# A nanobody interface with a Toxicofera DRBM domain-containing protein

The target is a DRBM domain-containing protein from Toxicofera, possibly a single domain of it, and the binder is a 119-residue nanobody. None of these designs has been made or assayed, so every structure and binding effect is a computed prediction.

Target sequence: MNALMRLNQIRPGLQYKLLSQSGPVHAPVFTMSVDVDGTTYEASGPSKKTAKLHVAMELLPHILEGCEFDPR

Starting design: QVQLQESGGGLVQAGGSLRLSCAASGTIFSLNAMGWYRQAPGKQREWVAGIFTDGGTVYADFVKGRFTISRDNAKNTVFLQMNSLKPEDTAVYYCNRLVGYGDIGKLPWGKGTQVTVSS

Co-folded model of the target and the binder:
Amino acid sequence: MNALMRLNQIRPGLQYKLLSQSGPVHAPVFTMSVDVDGTTYEASGPSKKTAKLHVAMELLPHILEGCEFDPR
Amino acid sequence: QVQLQESGGGLVQAGGSLRLSCAASGTIFSLNAMGWYRQAPGKQREWVAGIFTDGGTVYADFVKGRFTISRDNAKNTVFLQMNSLKPEDTAVYYCNRLVGYGDIGKLPWGKGTQVTVSS
């Protein structure tokens, strides 16, 4: 089970948005994002699916602990 | 309607170990990722560990390999093996389905099980 499927067990219905598509035609870079509780998480990959997976991998630990990462 | 029963807490010296158990209703257990949470006096309840329906696990940063979450689907039970305990681990420990930080307050909670780590 990948991070997208796991994130869906915690928070179903997240809406991913395509922010940009760049790079050469044979090596594109897709940037996807999601907003959760007022915070935007974004990541890139060689496909929309991979970029979404990278967003989910970044989001998964933060959505569970919240945004108290800042030591103040 | 939802039954969560935590057990296995107690008093232990720093560096010691405890194994927590949680019996959950079959409907909650079979359909959901499950997690452990803890609440120290004067603090908000915080996430400790999670386990997904496929057995994959995630841990809060403070765990640092000291705790291991597991599940027994046949018995609808979640476990937390706690090793190398520190006084700062002193809290009431709770199990529930795994939810995002903003949803912790919306869940029905059991009584929890007290873990006290002496220095």

Numbering runs sequentially along each chain, without an antibody scheme. In the starting design, CDR2 covers the target's N-terminal helix. Binder F52 lies against target R6, Q9, I10 and L60, T53 hydrogen-bonds to target Q9, and D54 forms a salt bridge with target R6. A33 in CDR1 also meets that glutamine. In CDR3, L98 rests on target I10 and L64, while Y101 makes a backbone hydrogen bond with target I63. Framework residues W47 and D61 reach target E65, with D61 bringing like charges close together.

Each variant is built on the best design so far, the current lead, and compared with it.

## The hydrophobic patch around target I10 and L64

F52W/V99F is predicted to be unfavorable for binding. The tryptophan covers the same target residues as F52, and F99, like the valine, only grazes the target. The pose shifts, giving binder R97 a hydrogen bond to the backbone of target Q9 but taking Y101 off target E65. The added bulk appears to move the binder without improving its packing.

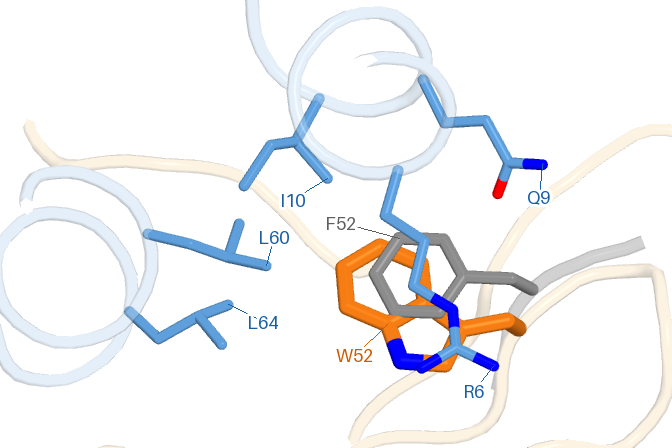
F52W beside target R6, Q9, I10 and L60, with the old side chain gray, the new one orange and target residues blue. Each close-up shows one of several predicted models, with close polar atoms joined by dashes; the text counts only contacts that most of the models share.

In terms of binding the target, L98M/Y101R presumably makes the binder inferior to the current lead. The replacements alter the leucine on target I10 and L64 and the tyrosine lying along target E65 and G66. The model cannot place this variant reliably, so there are no new contacts to show which change matters.

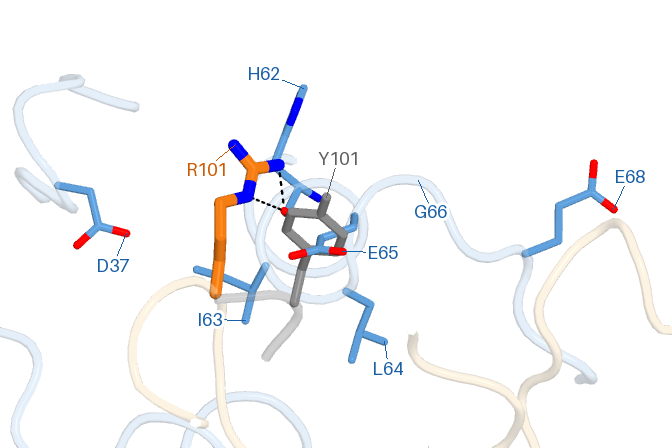
Y101R with target I63, L64, E65 and G66.

Introducing V58D/L98Q/G100D/G102L is predicted to lower affinity sharply, and no dependable pose emerges. Binder positions 58, 98 and 100 lie by hydrophobic target residues (I10, I63 and L64), where burying polar or charged groups would probably be costly.

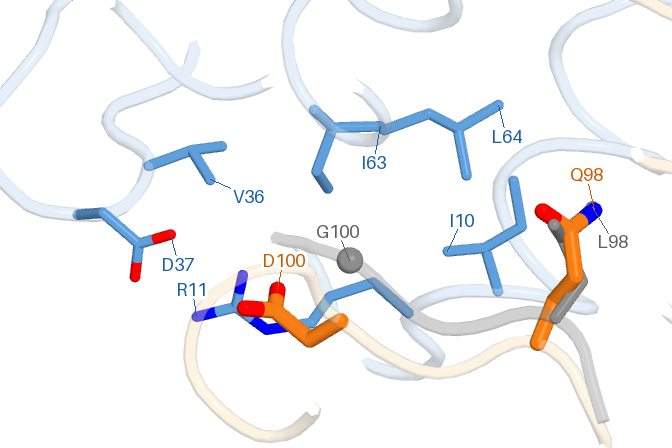
L98Q and G100D near target I10, I63 and L64, with the variant laid onto the earlier design's pose.

## The polar contacts at target D37, R6 and Q9

Y59I/G102S is predicted to be favorable for binding. Binder G102 only brushes target D37, whereas serine hydrogen-bonds to it, a natural pairing of hydroxyl and carboxylate. Position 59 has no consistent target contact before or after, and binder D61 loses its backbone bond to target E65. The serine is the more visible explanation, though its effect is not isolated. This variant becomes the current lead.

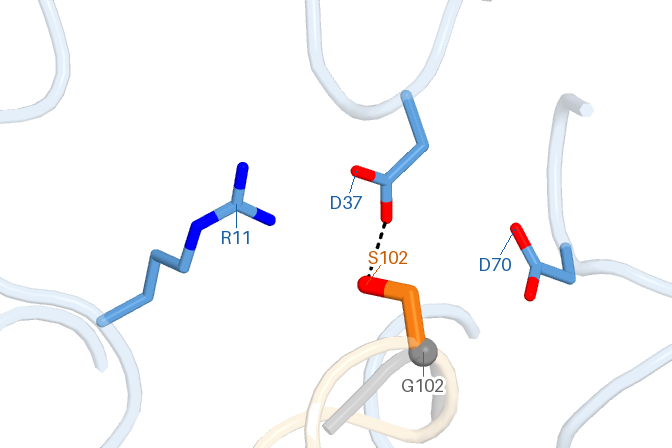
G102S with target R11, D37 and D70.

D54Y/S102N presumably leaves the binder far inferior to the current lead in binding. Tyrosine lacks the charge that pairs binder D54 with target R6, and asparagine alters the partner of target D37. Losing the salt bridge is a plausible cause, but the pose is too uncertain to confirm it.

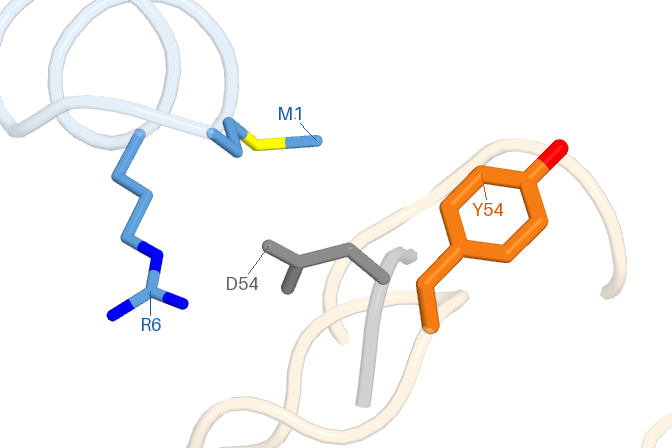
D54Y near target M1 and R6, with the variant laid onto the earlier design's pose.

Introducing A33T/V99A greatly lowers the computed affinity. T33 presses more closely on target Q9 than alanine does, while binder F52 loses its packing against that glutamine and T53 its backbone bond to it. Position 99 remains a glancing contact. The branched threonine may be crowding its neighbors.

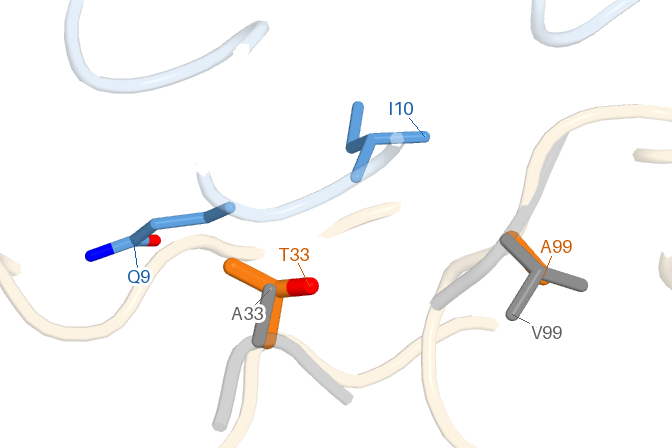
V99A and A33T with target Q9 and I10.

## CDR3 near target I63, and CDR2 near target Q9

Y101L/D103Y is predicted to be strongly unfavorable for binding. L101 lies against target E65 and G66 but lacks the tyrosine's backbone bond to target I63. Y103 touches target R11 more fully than the aspartate does, yet removes a negative charge beside that arginine. The extra packing seems a poor exchange for these polar features.

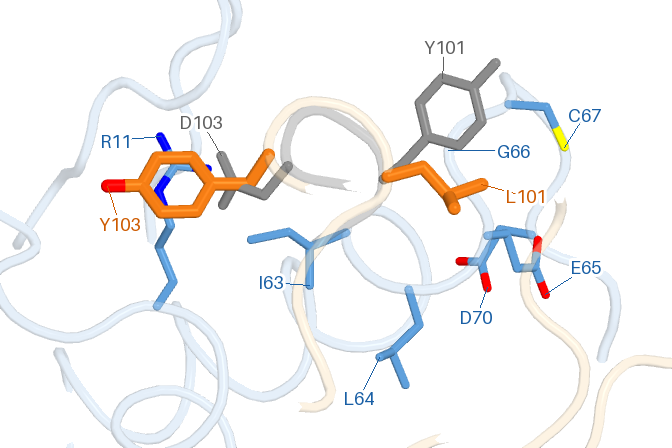
Y101L and D103Y with target R11, I63, E65 and G66.

For binding, T53D/S102N presumably makes the binder inferior to the current lead. D53 keeps the threonine's interactions with target Q9, and N102 still hydrogen-bonds to target D37 while adding packing. Binder A33 even gains a backbone bond to target Q9, and F52 a contact with target L60. The contacts do not explain the decline.

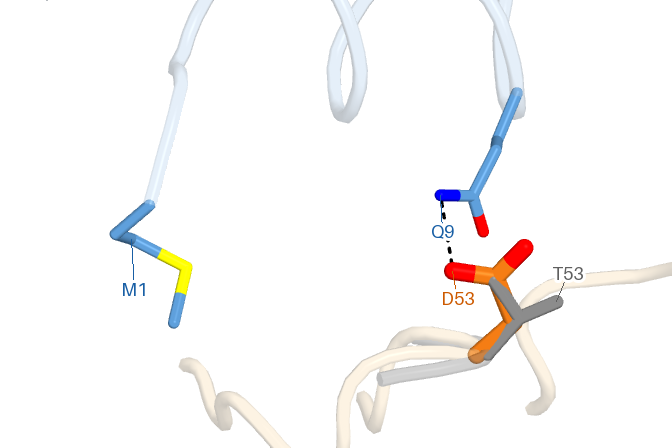
T53D with target M1 and Q9.

Introducing F52H/T53L is expected to lower affinity greatly, and the binder finds no reliable placement. Histidine is smaller and more polar than the phenylalanine covering the target helix, and leucine's side chain cannot hydrogen-bond to target Q9. Either could weaken the CDR2 grip.

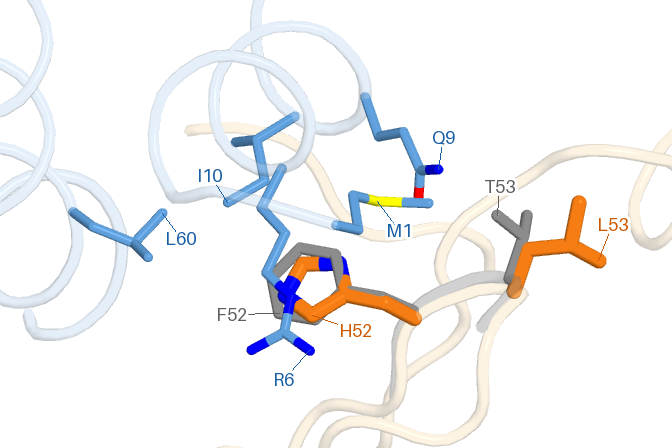
F52H and T53L near target R6, Q9 and I10, with the variant laid onto the earlier design's pose.

## The two target helices

T53S/L98Y is strongly unfavorable for predicted binding. Serine keeps the hydrogen bonding to target Q9 but loses the packing, presumably for want of a methyl group. Y98 stays on target I10 and trades L64 for E68 and F69. In the shifted pose, binder A33 and G100 gain backbone bonds to target Q9 and I10, but W47 leaves target L64 and E65, and Y101 loses its bond to target I63.

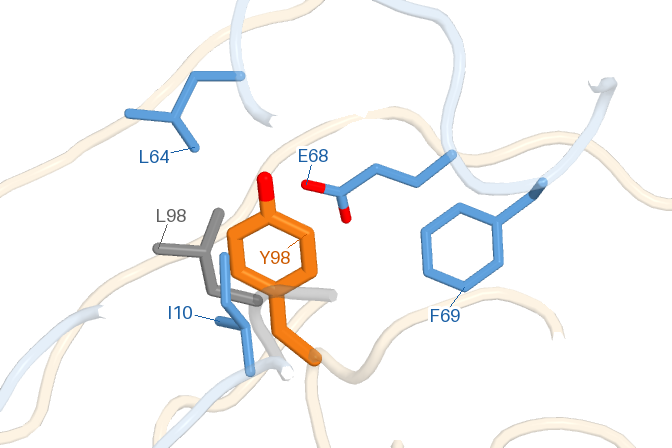
L98Y with target I10, L64, E68 and F69.

F52Y/D54Y/L98M/D103N presumably makes the binder far inferior to the current lead at binding the target. It alters the side chains flanking target I10 and removes the acids near target R6 and R11. With no trustworthy pose, the loss cannot be assigned to any one replacement.

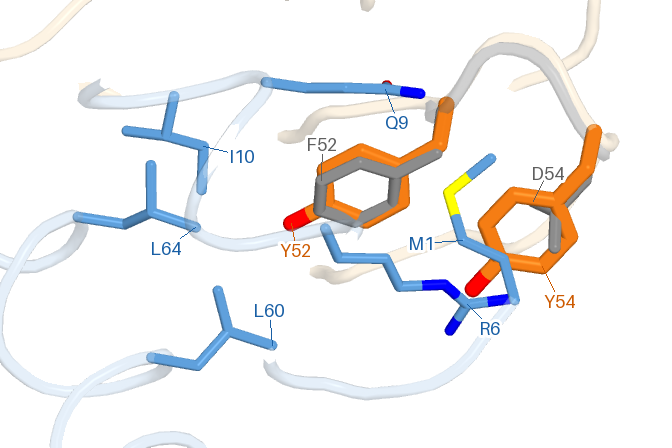
F52Y and D54Y near target M1, R6, Q9 and I10, with the variant laid onto the earlier design's pose.

Introducing T53N/S102T sharply lowers predicted affinity and leaves the placement unresolved. Both new side chains can still form hydrogen bonds, so the partners of target Q9 and D37 may need a particular shape as well as polarity.

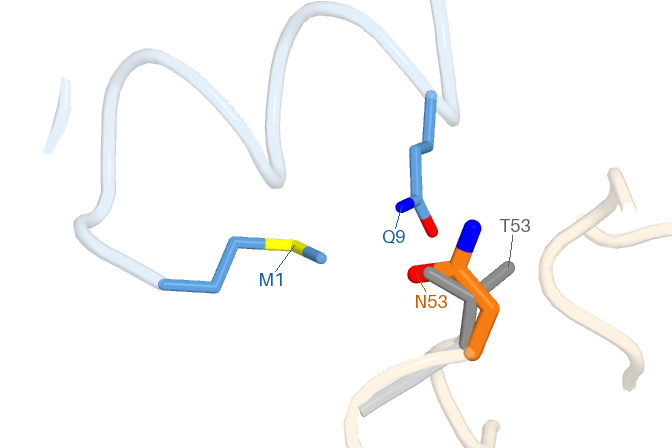
T53N near target M1 and Q9, with the variant laid onto the earlier design's pose.

G56N/Y101S is modelled as strongly unfavorable for binding. N56 rests against target R6, which the glycine only skims, and S101 preserves the tyrosine's contacts with target I63 and G66. However, the pose shifts and binder W47 loses target E65. The local contacts do little to explain so large a drop.

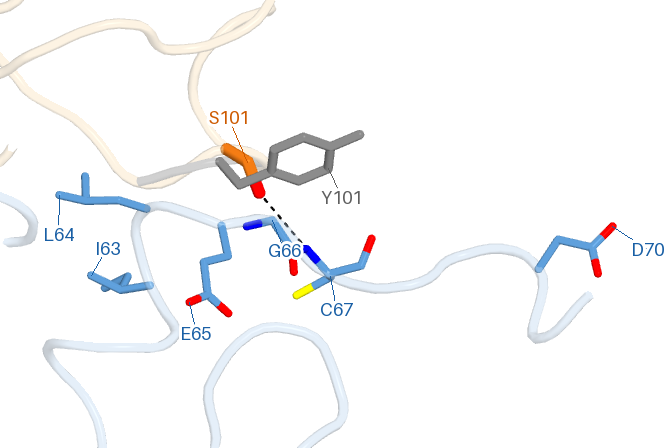
Y101S with target I63, E65 and G66.

## CDR3 positions 98 to 104

In terms of binding, L98F/V99A presumably makes the binder far superior to the current lead. F98 keeps target I10 and lets go of L64, while A99 makes only slight contact. The binder settles differently: W47 gives up target E65 and gains I63 and C67, F52 reaches target F69, and Y101 releases target I63 and G66. The gain plausibly comes from this broader hydrophobic fit, which extends onto the target's C-terminal strand. Both replacements are carried forward.

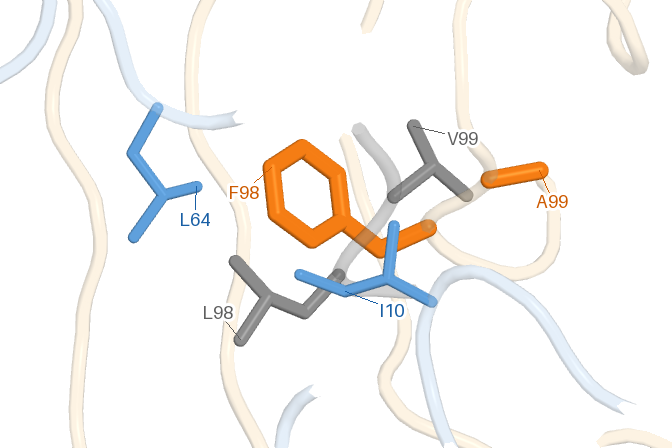
L98F and V99A with target I10 and L64.

Introducing F98L/S102V greatly lowers the expected affinity. Leucine returns to target L64 and the earlier arrangement largely reappears, with binder W47 and F52 losing their new contacts and Y101 bonding to target I63 again. Because A99 is still present, this suggests that F98 supports the new pose. Valine also forfeits the hydrogen bonds that S102 now makes to target R11 and D37, so the loss may be shared.

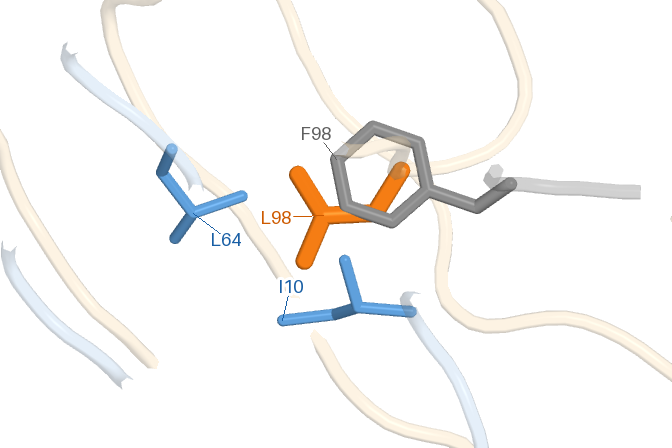
F98L with target I10 and L64.

I28T/G100A/Y101R/I104L is predicted to be favorable for binding. Y101 has no lasting target contact in the current lead, whereas arginine hydrogen-bonds to the backbone of target I63 and E65. Its long side chain is well suited to reaching carbonyls at the end of a helix. A100 keeps the glycine's backbone bond to target I10, and positions 28 and 104 make no steady contact. R101 is the likeliest contributor, although it brings no benefit in the earlier L98M/Y101R variant, so context probably matters. This variant becomes the current lead.

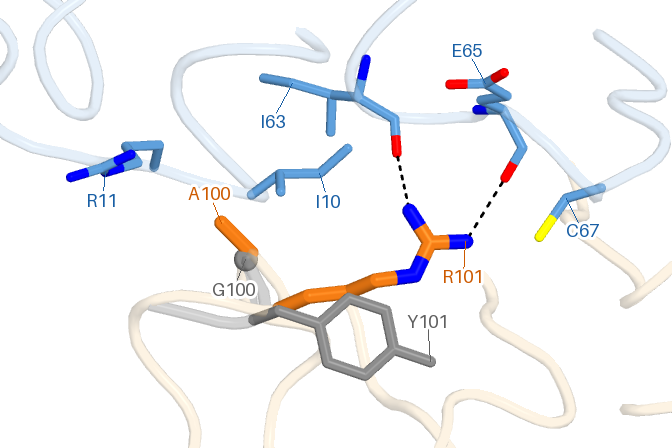
G100A and Y101R with target I10, I63 and E65.

## Target Q9, the helix end and the C-terminal strand

A33R/I59F presumably makes the binder far inferior to the current lead in binding, and no credible pose is found. Arginine is probably too large for the alanine's place against target Q9, consistent with the crowding suspected for threonine. Binder I59 now pairs its backbone with target E68, which phenylalanine might also disturb.

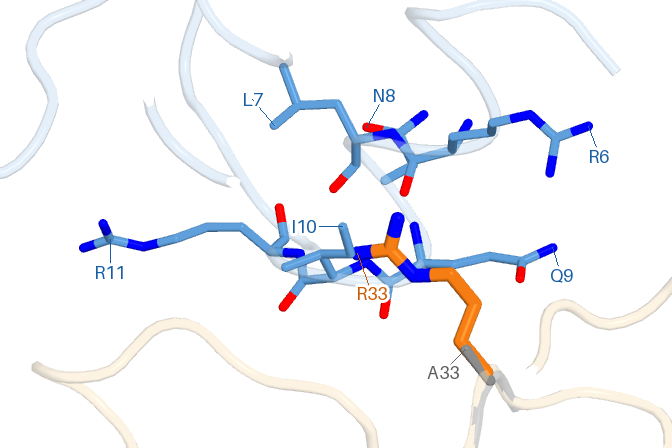
A33R near target R6, Q9 and I10, with the variant laid onto the earlier design's pose.

Introducing G55S/R101M lowers predicted affinity substantially. S55, like the glycine, only brushes target R72. Methionine cannot donate the arginine's hydrogen bonds to target I63 and E65 and finds no stable contact. This probably outweighs a new contact between binder V58 and target F69.

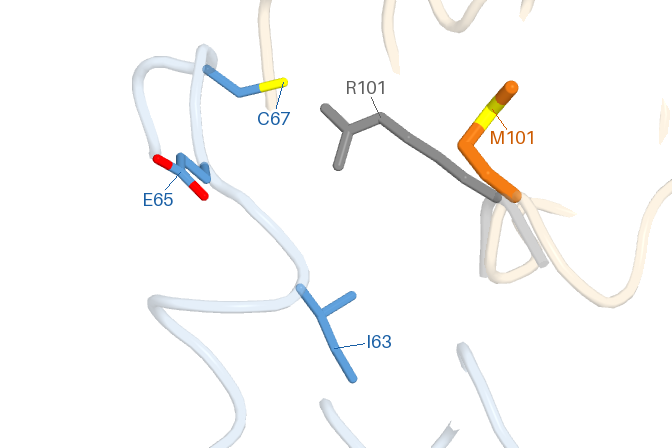
R101M with target I63, E65 and C67.

D54Q/G56T is computed to be strongly unfavorable for binding. Q54 still touches target M1 but loses the salt bridge to R6. T56 lacks the glycine's light contacts with target D70 and R72, while binder T57 loses its backbone bond to target D70 and F52 leaves target F69. New contacts from binder F52 to target M1 and from F98 to target L64 apparently do not compensate.

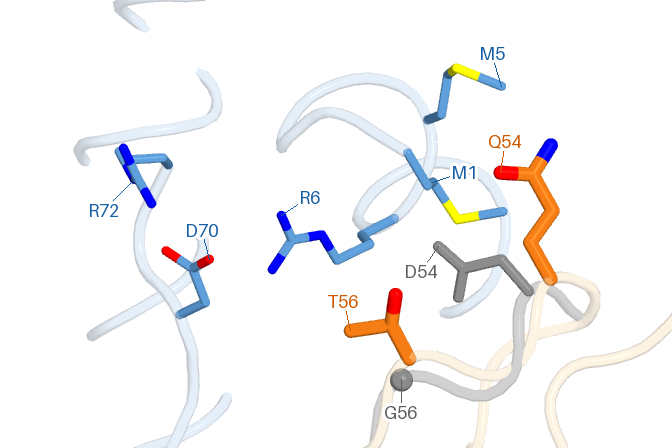
D54Q and G56T with target M1, R6, D70 and R72.

## What the target wants

The best design overall carries I28T/Y59I/L98F/V99A/G100A/Y101R/G102S/I104L. It is predicted to bind far better than the starting design, with a confidently modelled interface.

Final design: QVQLQESGGGLVQAGGSLRLSCAASGTTFSLNAMGWYRQAPGKQREWVAGIFTDGGTVIADFVKGRFTISRDNAKNTVFLQMNSLKPEDTAVYYCNRFAARSDLGKLPWGKGTQVTVSS

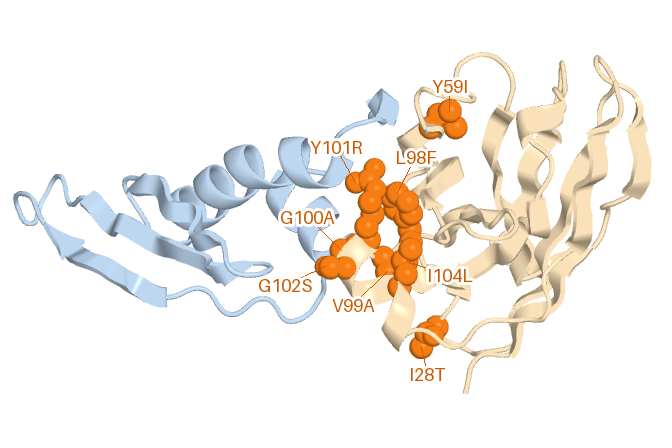
The final complex, with the target pale blue, the binder pale orange and side chains that differ from the start as orange spheres.

The predictions favor an aromatic center, with binder F52 and F98 against target I10, and W47 over target I63, L64 and C67. Beside it, the backbone of binder T57, I59 and D61 pairs with target D70, E68 and G66, running along the C-terminal strand.

Around that center they favor specific polar partners. Target Q9 is best served by threonine at binder position 53 and a small alanine at 33. Target R6 and R11 take acids at 54 and 103, target R11 and D37 a serine at 102, and the backbone of target I63 and E65 an arginine at 101.

The predictions argue against extra bulk at binder positions 33 and 56, polar side chains facing the hydrophobic patch, and removing the acids or the serine and arginine hydrogen-bond donors. Every variant changes several residues, so these preferences are inferences, and added contacts alone do not reliably improve predicted binding.